The target is a predicted acetyltransferase of the GNAT superfamily from Micromonospora.

Target sequence: MSSEEQALVAEELIDSVERGRFELYRDGELVGWLYYTHLKPNRYALRHTEVESSHQHQGVAGAMVRRVFDEIRAREGTITAICPFVVEFLSRTTTYADLIDARHPGYSDRAAAESAQAKTGG

Starting minibinder: NLDFSGLSIAELRFLIRRIKYILKILMREIEALEEEEDETGDEEVTEALSRIANIYFALEYIVFRLEKALEEQEEKEEEGGGGEEEQ

Co-folded model of the target and the binder:
């Protein structure tokens, strides 16, 4: 598929409040989703990220996280970073540092976030 | 990694249901601590809230992994059923 054909792909982020997740669609197809818990006073604990198996390694997770951060900023909200991918994303840039909740920032270290999920599984 | 491949569909559904019940109880505690934190600004409340929330998120991750295992098990039964012709 050429770069021009990929540039015509419609991408849309939808907030599924009922499911507690943000959903990323490309040409009407659900390609990724990010589960959250909405806490007070307007804090989004970003818990874990999933990418549809046929769309892995296509930048879906990164694109979704950027759109989610933009949406949370527009809602004047903050982030508690739980998901290892989100923690890693936040560790590599200062662009979204202002969104991290002052009282409940979550993990600042990807290895700690991964260990917490692995410990739960093991 | 979590590996639930040895569990039946019924066992997976049972665990998911039981843990989701625990999650509901924990969320009520989280909400109560959120109200106390807002009212008092007490750092000990903030710490307690953070610890209980971490437990909630850990159990939610277990449910997430169980739901994935359930989906995989259901797919296997569909493939097995779809691949056999009866005579």
């Amino acid at each position: 598929m050429s770069s021009e054909e990929q540039a015509l792909v419609a991408e849309e982020l939808i907030d599924s409040v009922e499911r507690g997740r943000f959903e990323l669609y490309r040409d009407g197809e659900l390609v990724g989703w990010l589960y959250y818990t909405h806490l007070k006073p307007n804090r989004y604990a970003l818990r874990h990220t999933e990418v549809e198996s046929s769309h892995q390694h296509q930048g879906v997770a990164g694109a979704m996280v950027r759109r989610v951060f933009d949406e949370i900023r527009a809602r004047e909200g903050t982030i508690t970073a739980i998901c290892p991918f989100v923690v890693e994303f936040l560790s590599r840039t200062t662009t979204y540092a202002d969104l991290i909740d002052a009282r409940h920032p979550g993990y600042s270290d990807r290895a700690a976030a991964e260990s917490a999920q692995a410990k739960t599984g093991g | 990694n979590l590996d639930f491949s040895g569990l039946s569909i019924a066992e997976l559904r049972f665990l998911i249901r039981r843990i989701k019940y625990i999650l509901k109880i924990l969320m009520r505690e989280i909400e109560a601590l959120e109200e106390e934190e807002d009212e008092t600004g007490d750092e000990e409340v903030t710490e307690a809230l953070s610890r209980i929330a971490n437990i909630y998120f850990a159990l939610e991750y277990i449910v997430f992994r169980l739901e994935k295992a359930l989906e995989e098990q259901e797919e296997k039964e569909e493939e097995g059923g779809g691949g056999e012709e009866e005579q």

All structures and binding outcomes here were computed, and none was measured.

The first step put glutamine in place of Glu60, a residue on the binder's second helix that lay against the target's Arg47 and formed a salt bridge with it. The replacement was predicted to be severely damaging, and no reliable complex emerged. Glutamine has glutamate's length without its charge, so it may have weakened the pairing with arginine while offering nothing in return.

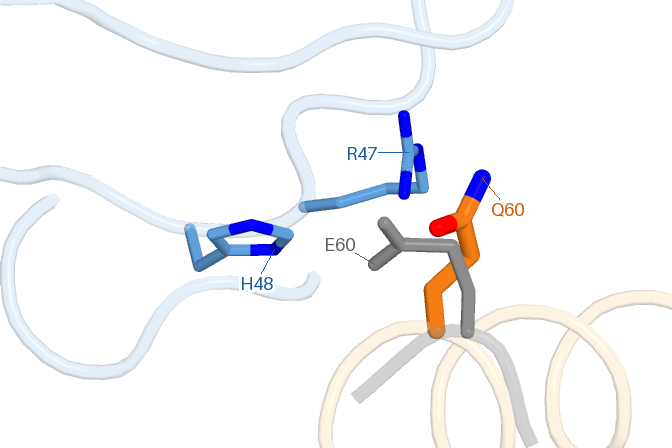
Glutamine in place of Glu60, overlaid on the earlier pose near the target's Arg47 and His48, with the old side chain gray, the new one orange and target residues blue. Throughout, dashed lines are the polar contacts of just the one model drawn; the discussion ignores those that don't recur across predictions.

Farther along that helix, serine was tried in place of Lys68, which had a salt bridge to the target's Glu50. This was predicted to be tolerated, with no real change. The short serine made no lasting contact, suggesting that the bridge contributed little. The starting design remained the template, the best design so far and the base for each new step.

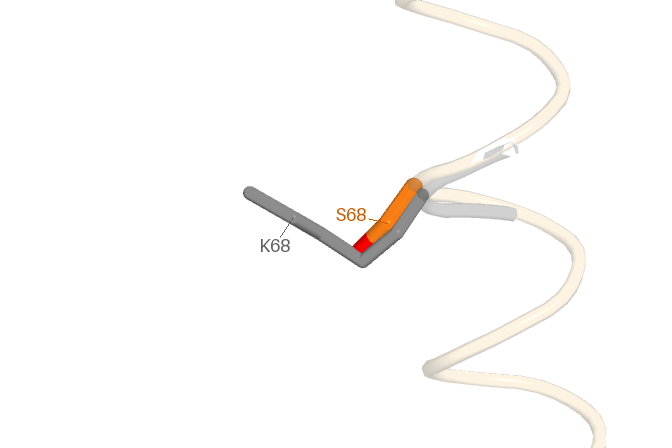
Serine in place of Lys68, with the old binder overlaid on the new pose and no target residue near enough to draw.

Next came threonine in place of the binder's Phe57, whose ring rested on the target's Ala45, Arg47 and Ile82. The prediction was of severe damage, with no dependable pose. A small, polar side chain probably could not cover this largely nonpolar patch.

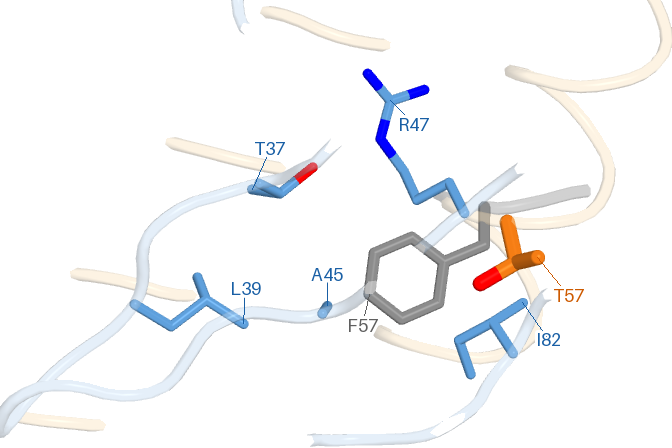
Threonine in place of Phe57, overlaid on the earlier pose near the target's Ala45, Arg47 and Ile82.

On the binder's first helix, tyrosines went in place of both Glu34 and Glu37. Glu34 had lain against the target's Lys40 and hydrogen-bonded to its backbone, while Glu37 had touched Arg103 and hydrogen-bonded to His104. Together they were predicted to be very damaging, leaving the binder without a convincing placement. Bulky neutral rings may have suited this basic patch poorly, though neither could be blamed individually.

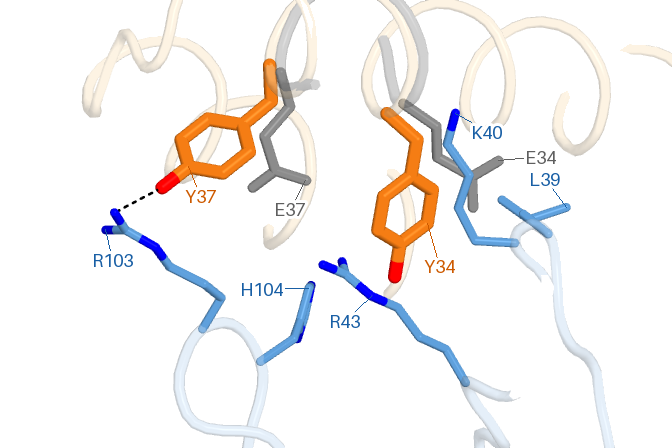
Tyrosines in place of Glu34 and Glu37, with the target's Lys40, Arg43, Arg103 and His104.

Phenylalanine was then put in place of Tyr61, a second-helix residue that leaned on the target's Gln117. This was predicted to be advantageous, and the variant became the template. The ring now met the target's His48, perhaps settling there more easily with no hydroxyl to accommodate.

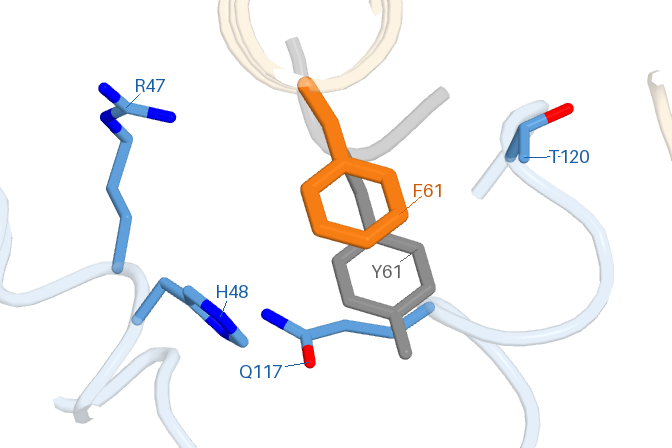
Phenylalanine in place of Tyr61, with the target's His48 and Gln117.

In this template, the binder's Glu60 hydrogen-bonded to the target's Thr37 as well as pairing with Arg47. Aspartate in place of Glu60 was predicted to be damaging. It kept the salt bridge but lost the hydrogen bond and the close fit against Arg47, probably for lack of reach.

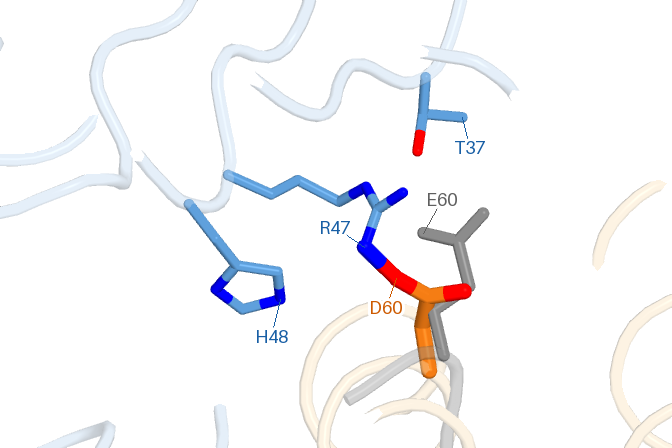
Aspartate in place of Glu60, with the target's Thr37, Arg47 and His48.

The next step placed leucine in place of Ala53, a second-helix residue with no consistent target contact. The prediction showed a clear advantage, and leucine joined the template. It reached the target's Leu39, plausibly filling a hydrophobic gap. The interface also shifted: among other changes, the binder's Glu37 took over from Glu34 in pairing with the target's Arg43, and Glu60 moved its hydrogen bond from Thr37 to His48.

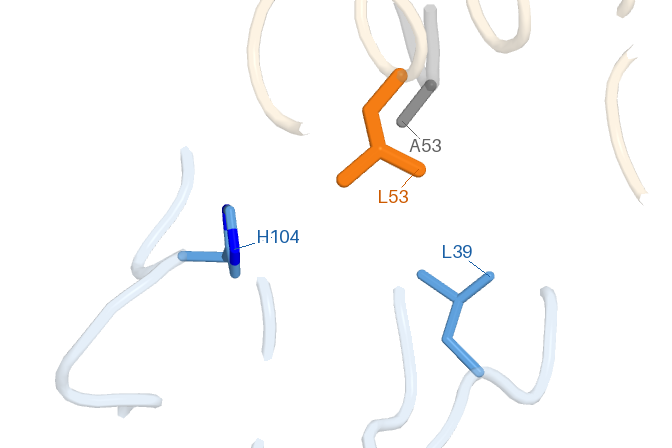
Leucine in place of Ala53, with the target's Leu39 and His104.

Glycine in place of Leu53 was then combined with leucine in place of Phe57, altering the binder residues that covered the target's Leu39 and its Ala45, Arg47 and Ile82 patch. Heavy damage was predicted, and no trustworthy pose was found. Both replacements removed nonpolar surface, and glycine can also loosen a helix, so either could have been responsible.

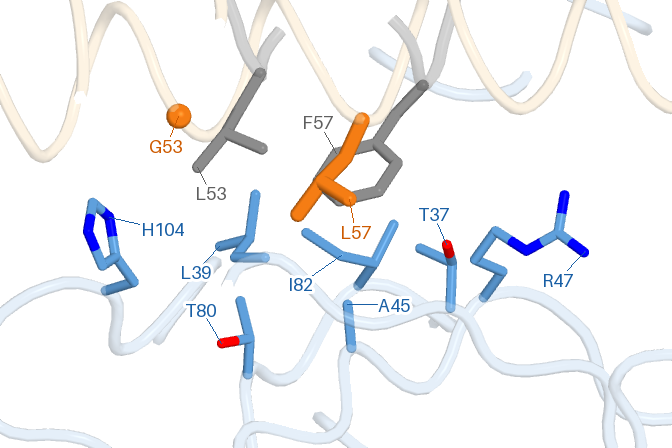
Glycine in place of Leu53 and leucine in place of Phe57, with the target's Leu39, Ala45, Arg47 and Ile82.

Aspartate in place of Glu34 shortened the binder side chain that hydrogen-bonded to the backbone of the target's Lys40. It was predicted to be strongly damaging. Asp34 formed salt bridges with Lys40 and Arg43, and its neighbours gained others, but the backbone bond disappeared, as did the bond from the binder's Glu60 to His48. Reaching the backbone seemed to matter more than adding charge pairs.

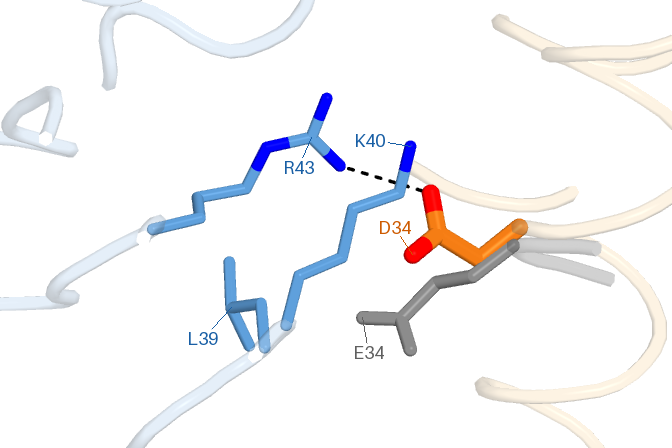
Aspartate in place of Glu34, with the target's Leu39, Lys40 and Arg43.

Isoleucine was tried in place of Phe57, the binder's ring over the target's Ala45, Arg47 and Ile82. This replacement was predicted to be severely damaging. Isoleucine still touched Arg47 and Ile82 but missed Ala45. Being hydrophobic was apparently not enough without the ring's broad, flat shape.

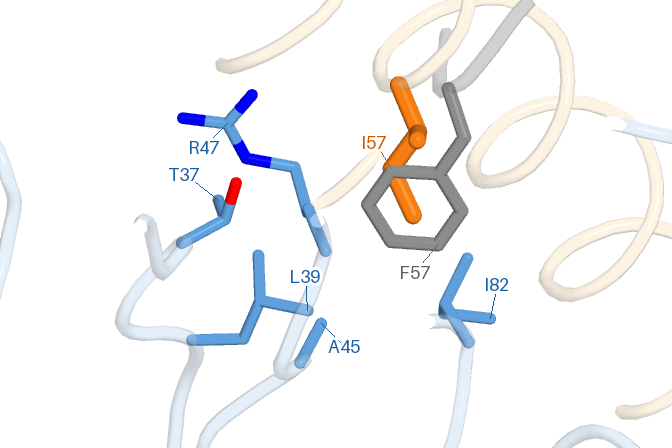
Isoleucine in place of Phe57, with the target's Ala45, Arg47 and Ile82.

Then came tyrosine in place of the binder's Glu60, which now paired with the target's Arg47 and hydrogen-bonded to His48. It was predicted to be tolerated, with no gain, so glutamate stayed. Tyrosine lost these polar interactions but lay against Arg47. An aromatic face can sit well on arginine, which may have provided the compensation that glutamine could not.

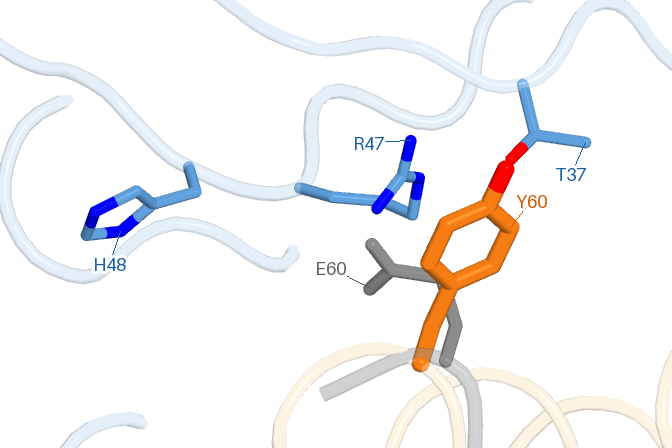
Tyrosine in place of Glu60, with the target's Thr37, Arg47 and His48.

The binder's Glu37 bridged to the target's Arg43, rested on Arg103 and hydrogen-bonded to His104. For aspartate in place of Glu37, the predicted damage was large. The shorter acid kept His104 but traded Arg43 for a salt bridge with Arg103, and the binder's Glu34 lost its backbone bond to Lys40. Glutamate's length probably held this network in register.

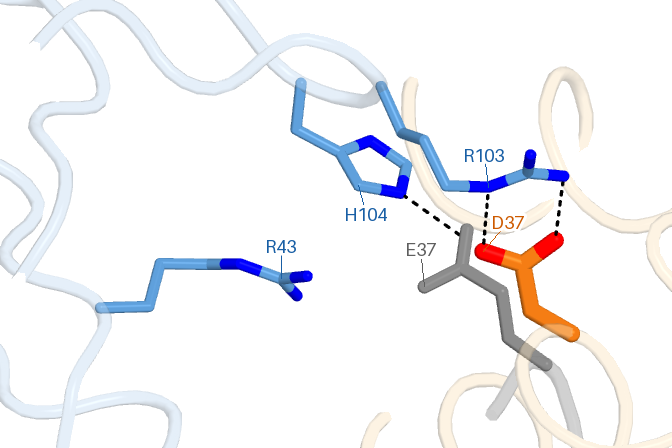
Aspartate in place of Glu37, with the target's Arg43, Arg103 and His104.

Glutamine in place of Glu37 kept that length among the same target residues while removing the charge. It too was predicted to be highly damaging, and gave no credible complex. Between two arginines, the position appeared to need both reach and negative charge.

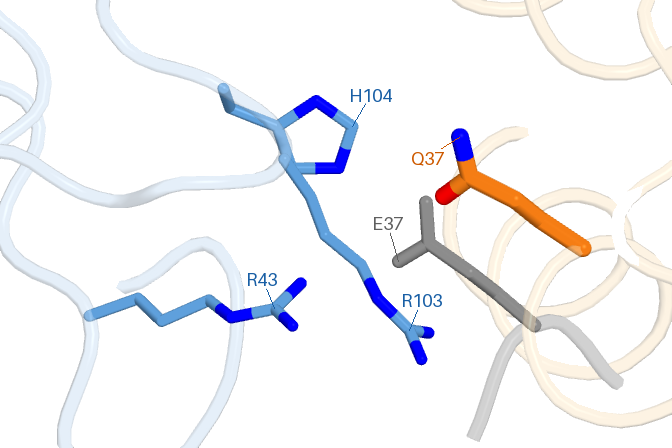
Glutamine in place of Glu37, with the target's Arg43, Arg103 and His104.

The following step paired tyrosine in place of Phe57, over the target's Ala45, Arg47 and Ile82, with histidine in place of Lys68, the partner of the target's Glu50. The combination was predicted to be damaging. Tyr57 kept the ring's contacts and added Leu39, while His68 only grazed Glu50. Elsewhere, the binder's Glu37 lost Arg43 and Glu60 lost its bond to His48. Since serine had been tolerated at 68, the added hydroxyl at 57 was the likelier cause, though it was not tested alone.

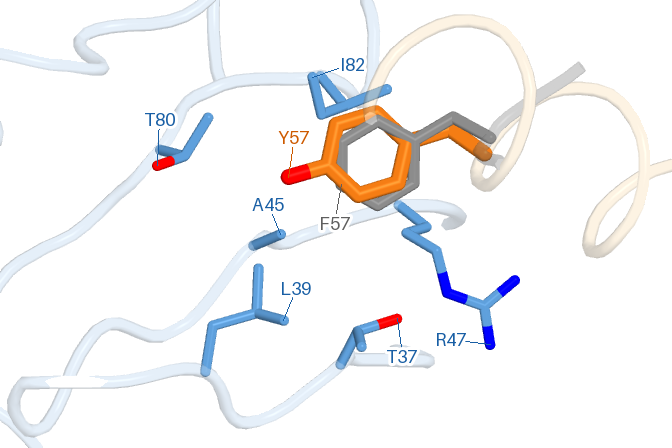
Tyrosine in place of Phe57, with the target's Leu39, Ala45, Arg47 and Ile82.

Glutamine in place of Glu34 was tried together with tyrosine in place of Phe64. Glu34 had held the backbone of the target's Lys40, and Phe64, on the second helix, had sat against Tyr35, His48 and Glu50. The pair was predicted to be advantageous, and both entered the template. Gln34 nestled against Leu39 and Lys40, hydrogen-bonding to the Leu39 backbone and to Arg43. Tyr64 kept the ring's contacts and added a hydrogen bond to Glu50, while the binder's Asp38 gained salt bridges to Lys40 and Arg103. An amide that both donates and accepts hydrogen bonds may have helped, as may the new hydroxyl, but their shares could not be separated.

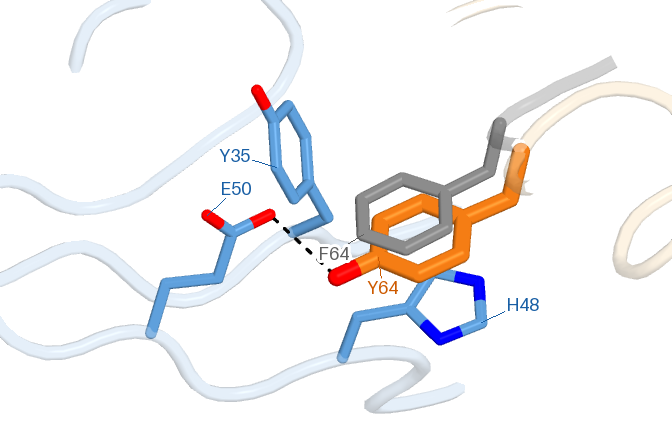
Tyrosine in place of Phe64, with the target's Tyr35, His48 and Glu50.

Arginine went in place of the binder's Phe61, which by now touched the target's His48 and Gln117. The prediction was that it would be tolerated without benefit, and phenylalanine was retained. Arginine left His48 and lay along Ala116 and Gln117, perhaps exchanging one modest contact for another.

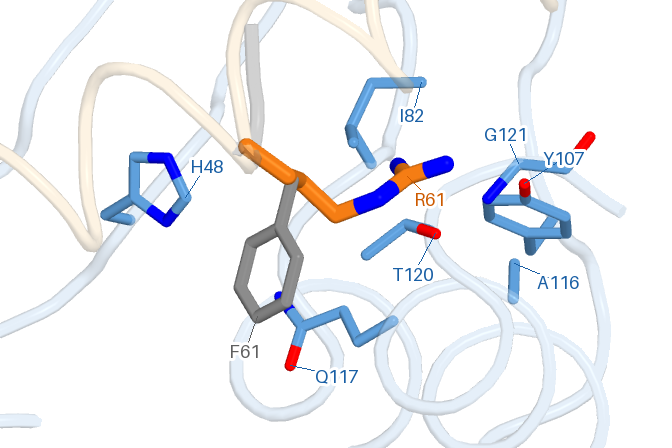
Arginine in place of Phe61, with the target's His48, Ala116 and Gln117.

Aspartate in place of Glu60 was revisited in the newer template, where the binder's glutamate lay against and bonded to the target's Arg47 and His48. This time it was predicted to be tolerated, though not an improvement, and glutamate stayed. Asp60 kept the salt bridge, the fit against Arg47 and the hydrogen bond to His48. The intervening replacements may have brought these partners within reach of a shorter acid.

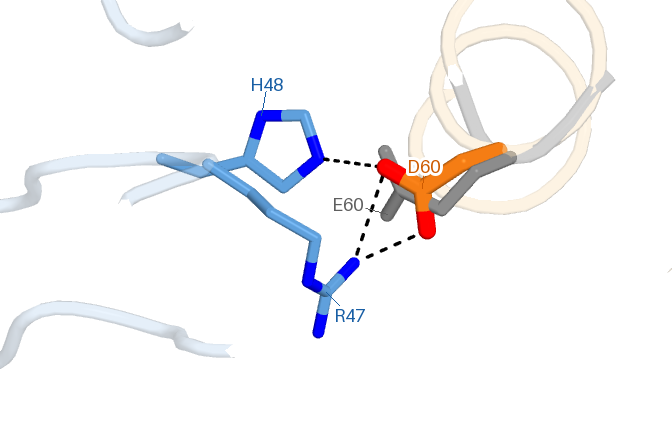
Aspartate in place of Glu60, with the target's Arg47 and His48.

Aspartate was also tried in place of Asn54, a second-helix residue that only brushed the target's Tyr107. It was predicted to be tolerated and essentially neutral, leaving the template unchanged. The contact remained marginal, so the new charge probably had little to act on.

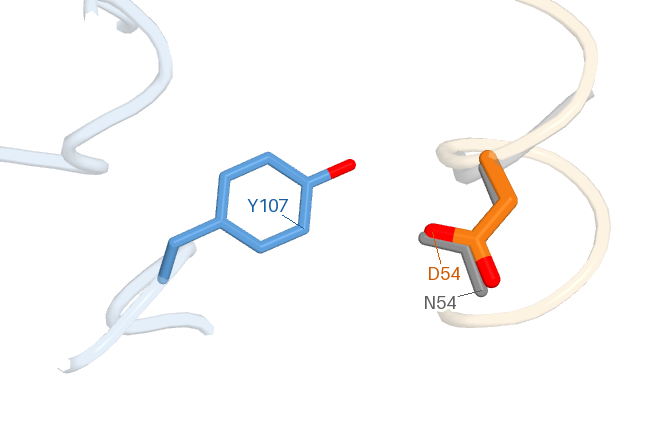
Aspartate in place of Asn54, with the target's Tyr107.

The best design carried glutamine in place of Glu34, leucine in place of Ala53, phenylalanine in place of Tyr61 and tyrosine in place of Phe64. It was predicted to bind far better than the starting design, with a confidently modelled interface.

Final sequence: NLDFSGLSIAELRFLIRRIKYILKILMREIEALQEEEDETGDEEVTEALSRILNIYFALEFIVYRLEKALEEQEEKEEEGGGGEEEQ

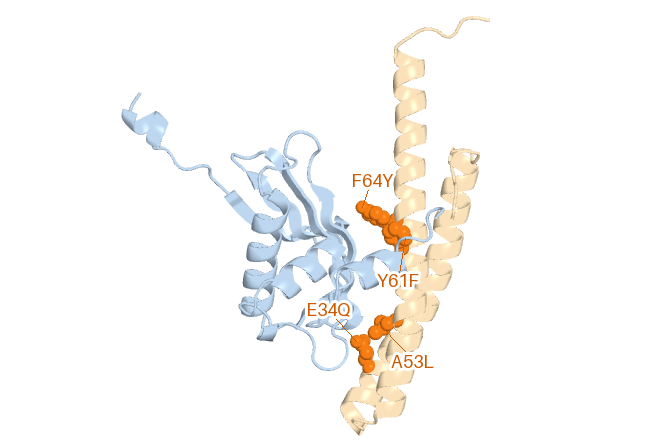
The final complex, with the target pale blue, the binder pale orange and side chains that differ from the start as orange spheres.

Against this target, the predictions favored a nonpolar centre on the binder's second helix: phenylalanine at 57 over the target's Ala45, Arg47 and Ile82, and leucine at 53 against Leu39. On the first helix, they favored glutamate at 37 among the target's Arg43, Arg103 and His104, and a polar side chain at 34 long enough to reach the backbone around Leu39 and Lys40. Glutamine at 34 was favored in combination with tyrosine at 64, which hydrogen-bonded to the target's Glu50.

Facing the target's Arg47, binder position 60 accepted glutamate or tyrosine, and aspartate in one template but not another. Position 61 did better with phenylalanine than tyrosine and also accepted arginine, while 54 and 68 appeared to matter little. The predictions argued against smaller side chains at 57, shorter acids at 34 or 37, and glutamine at 37 or 60.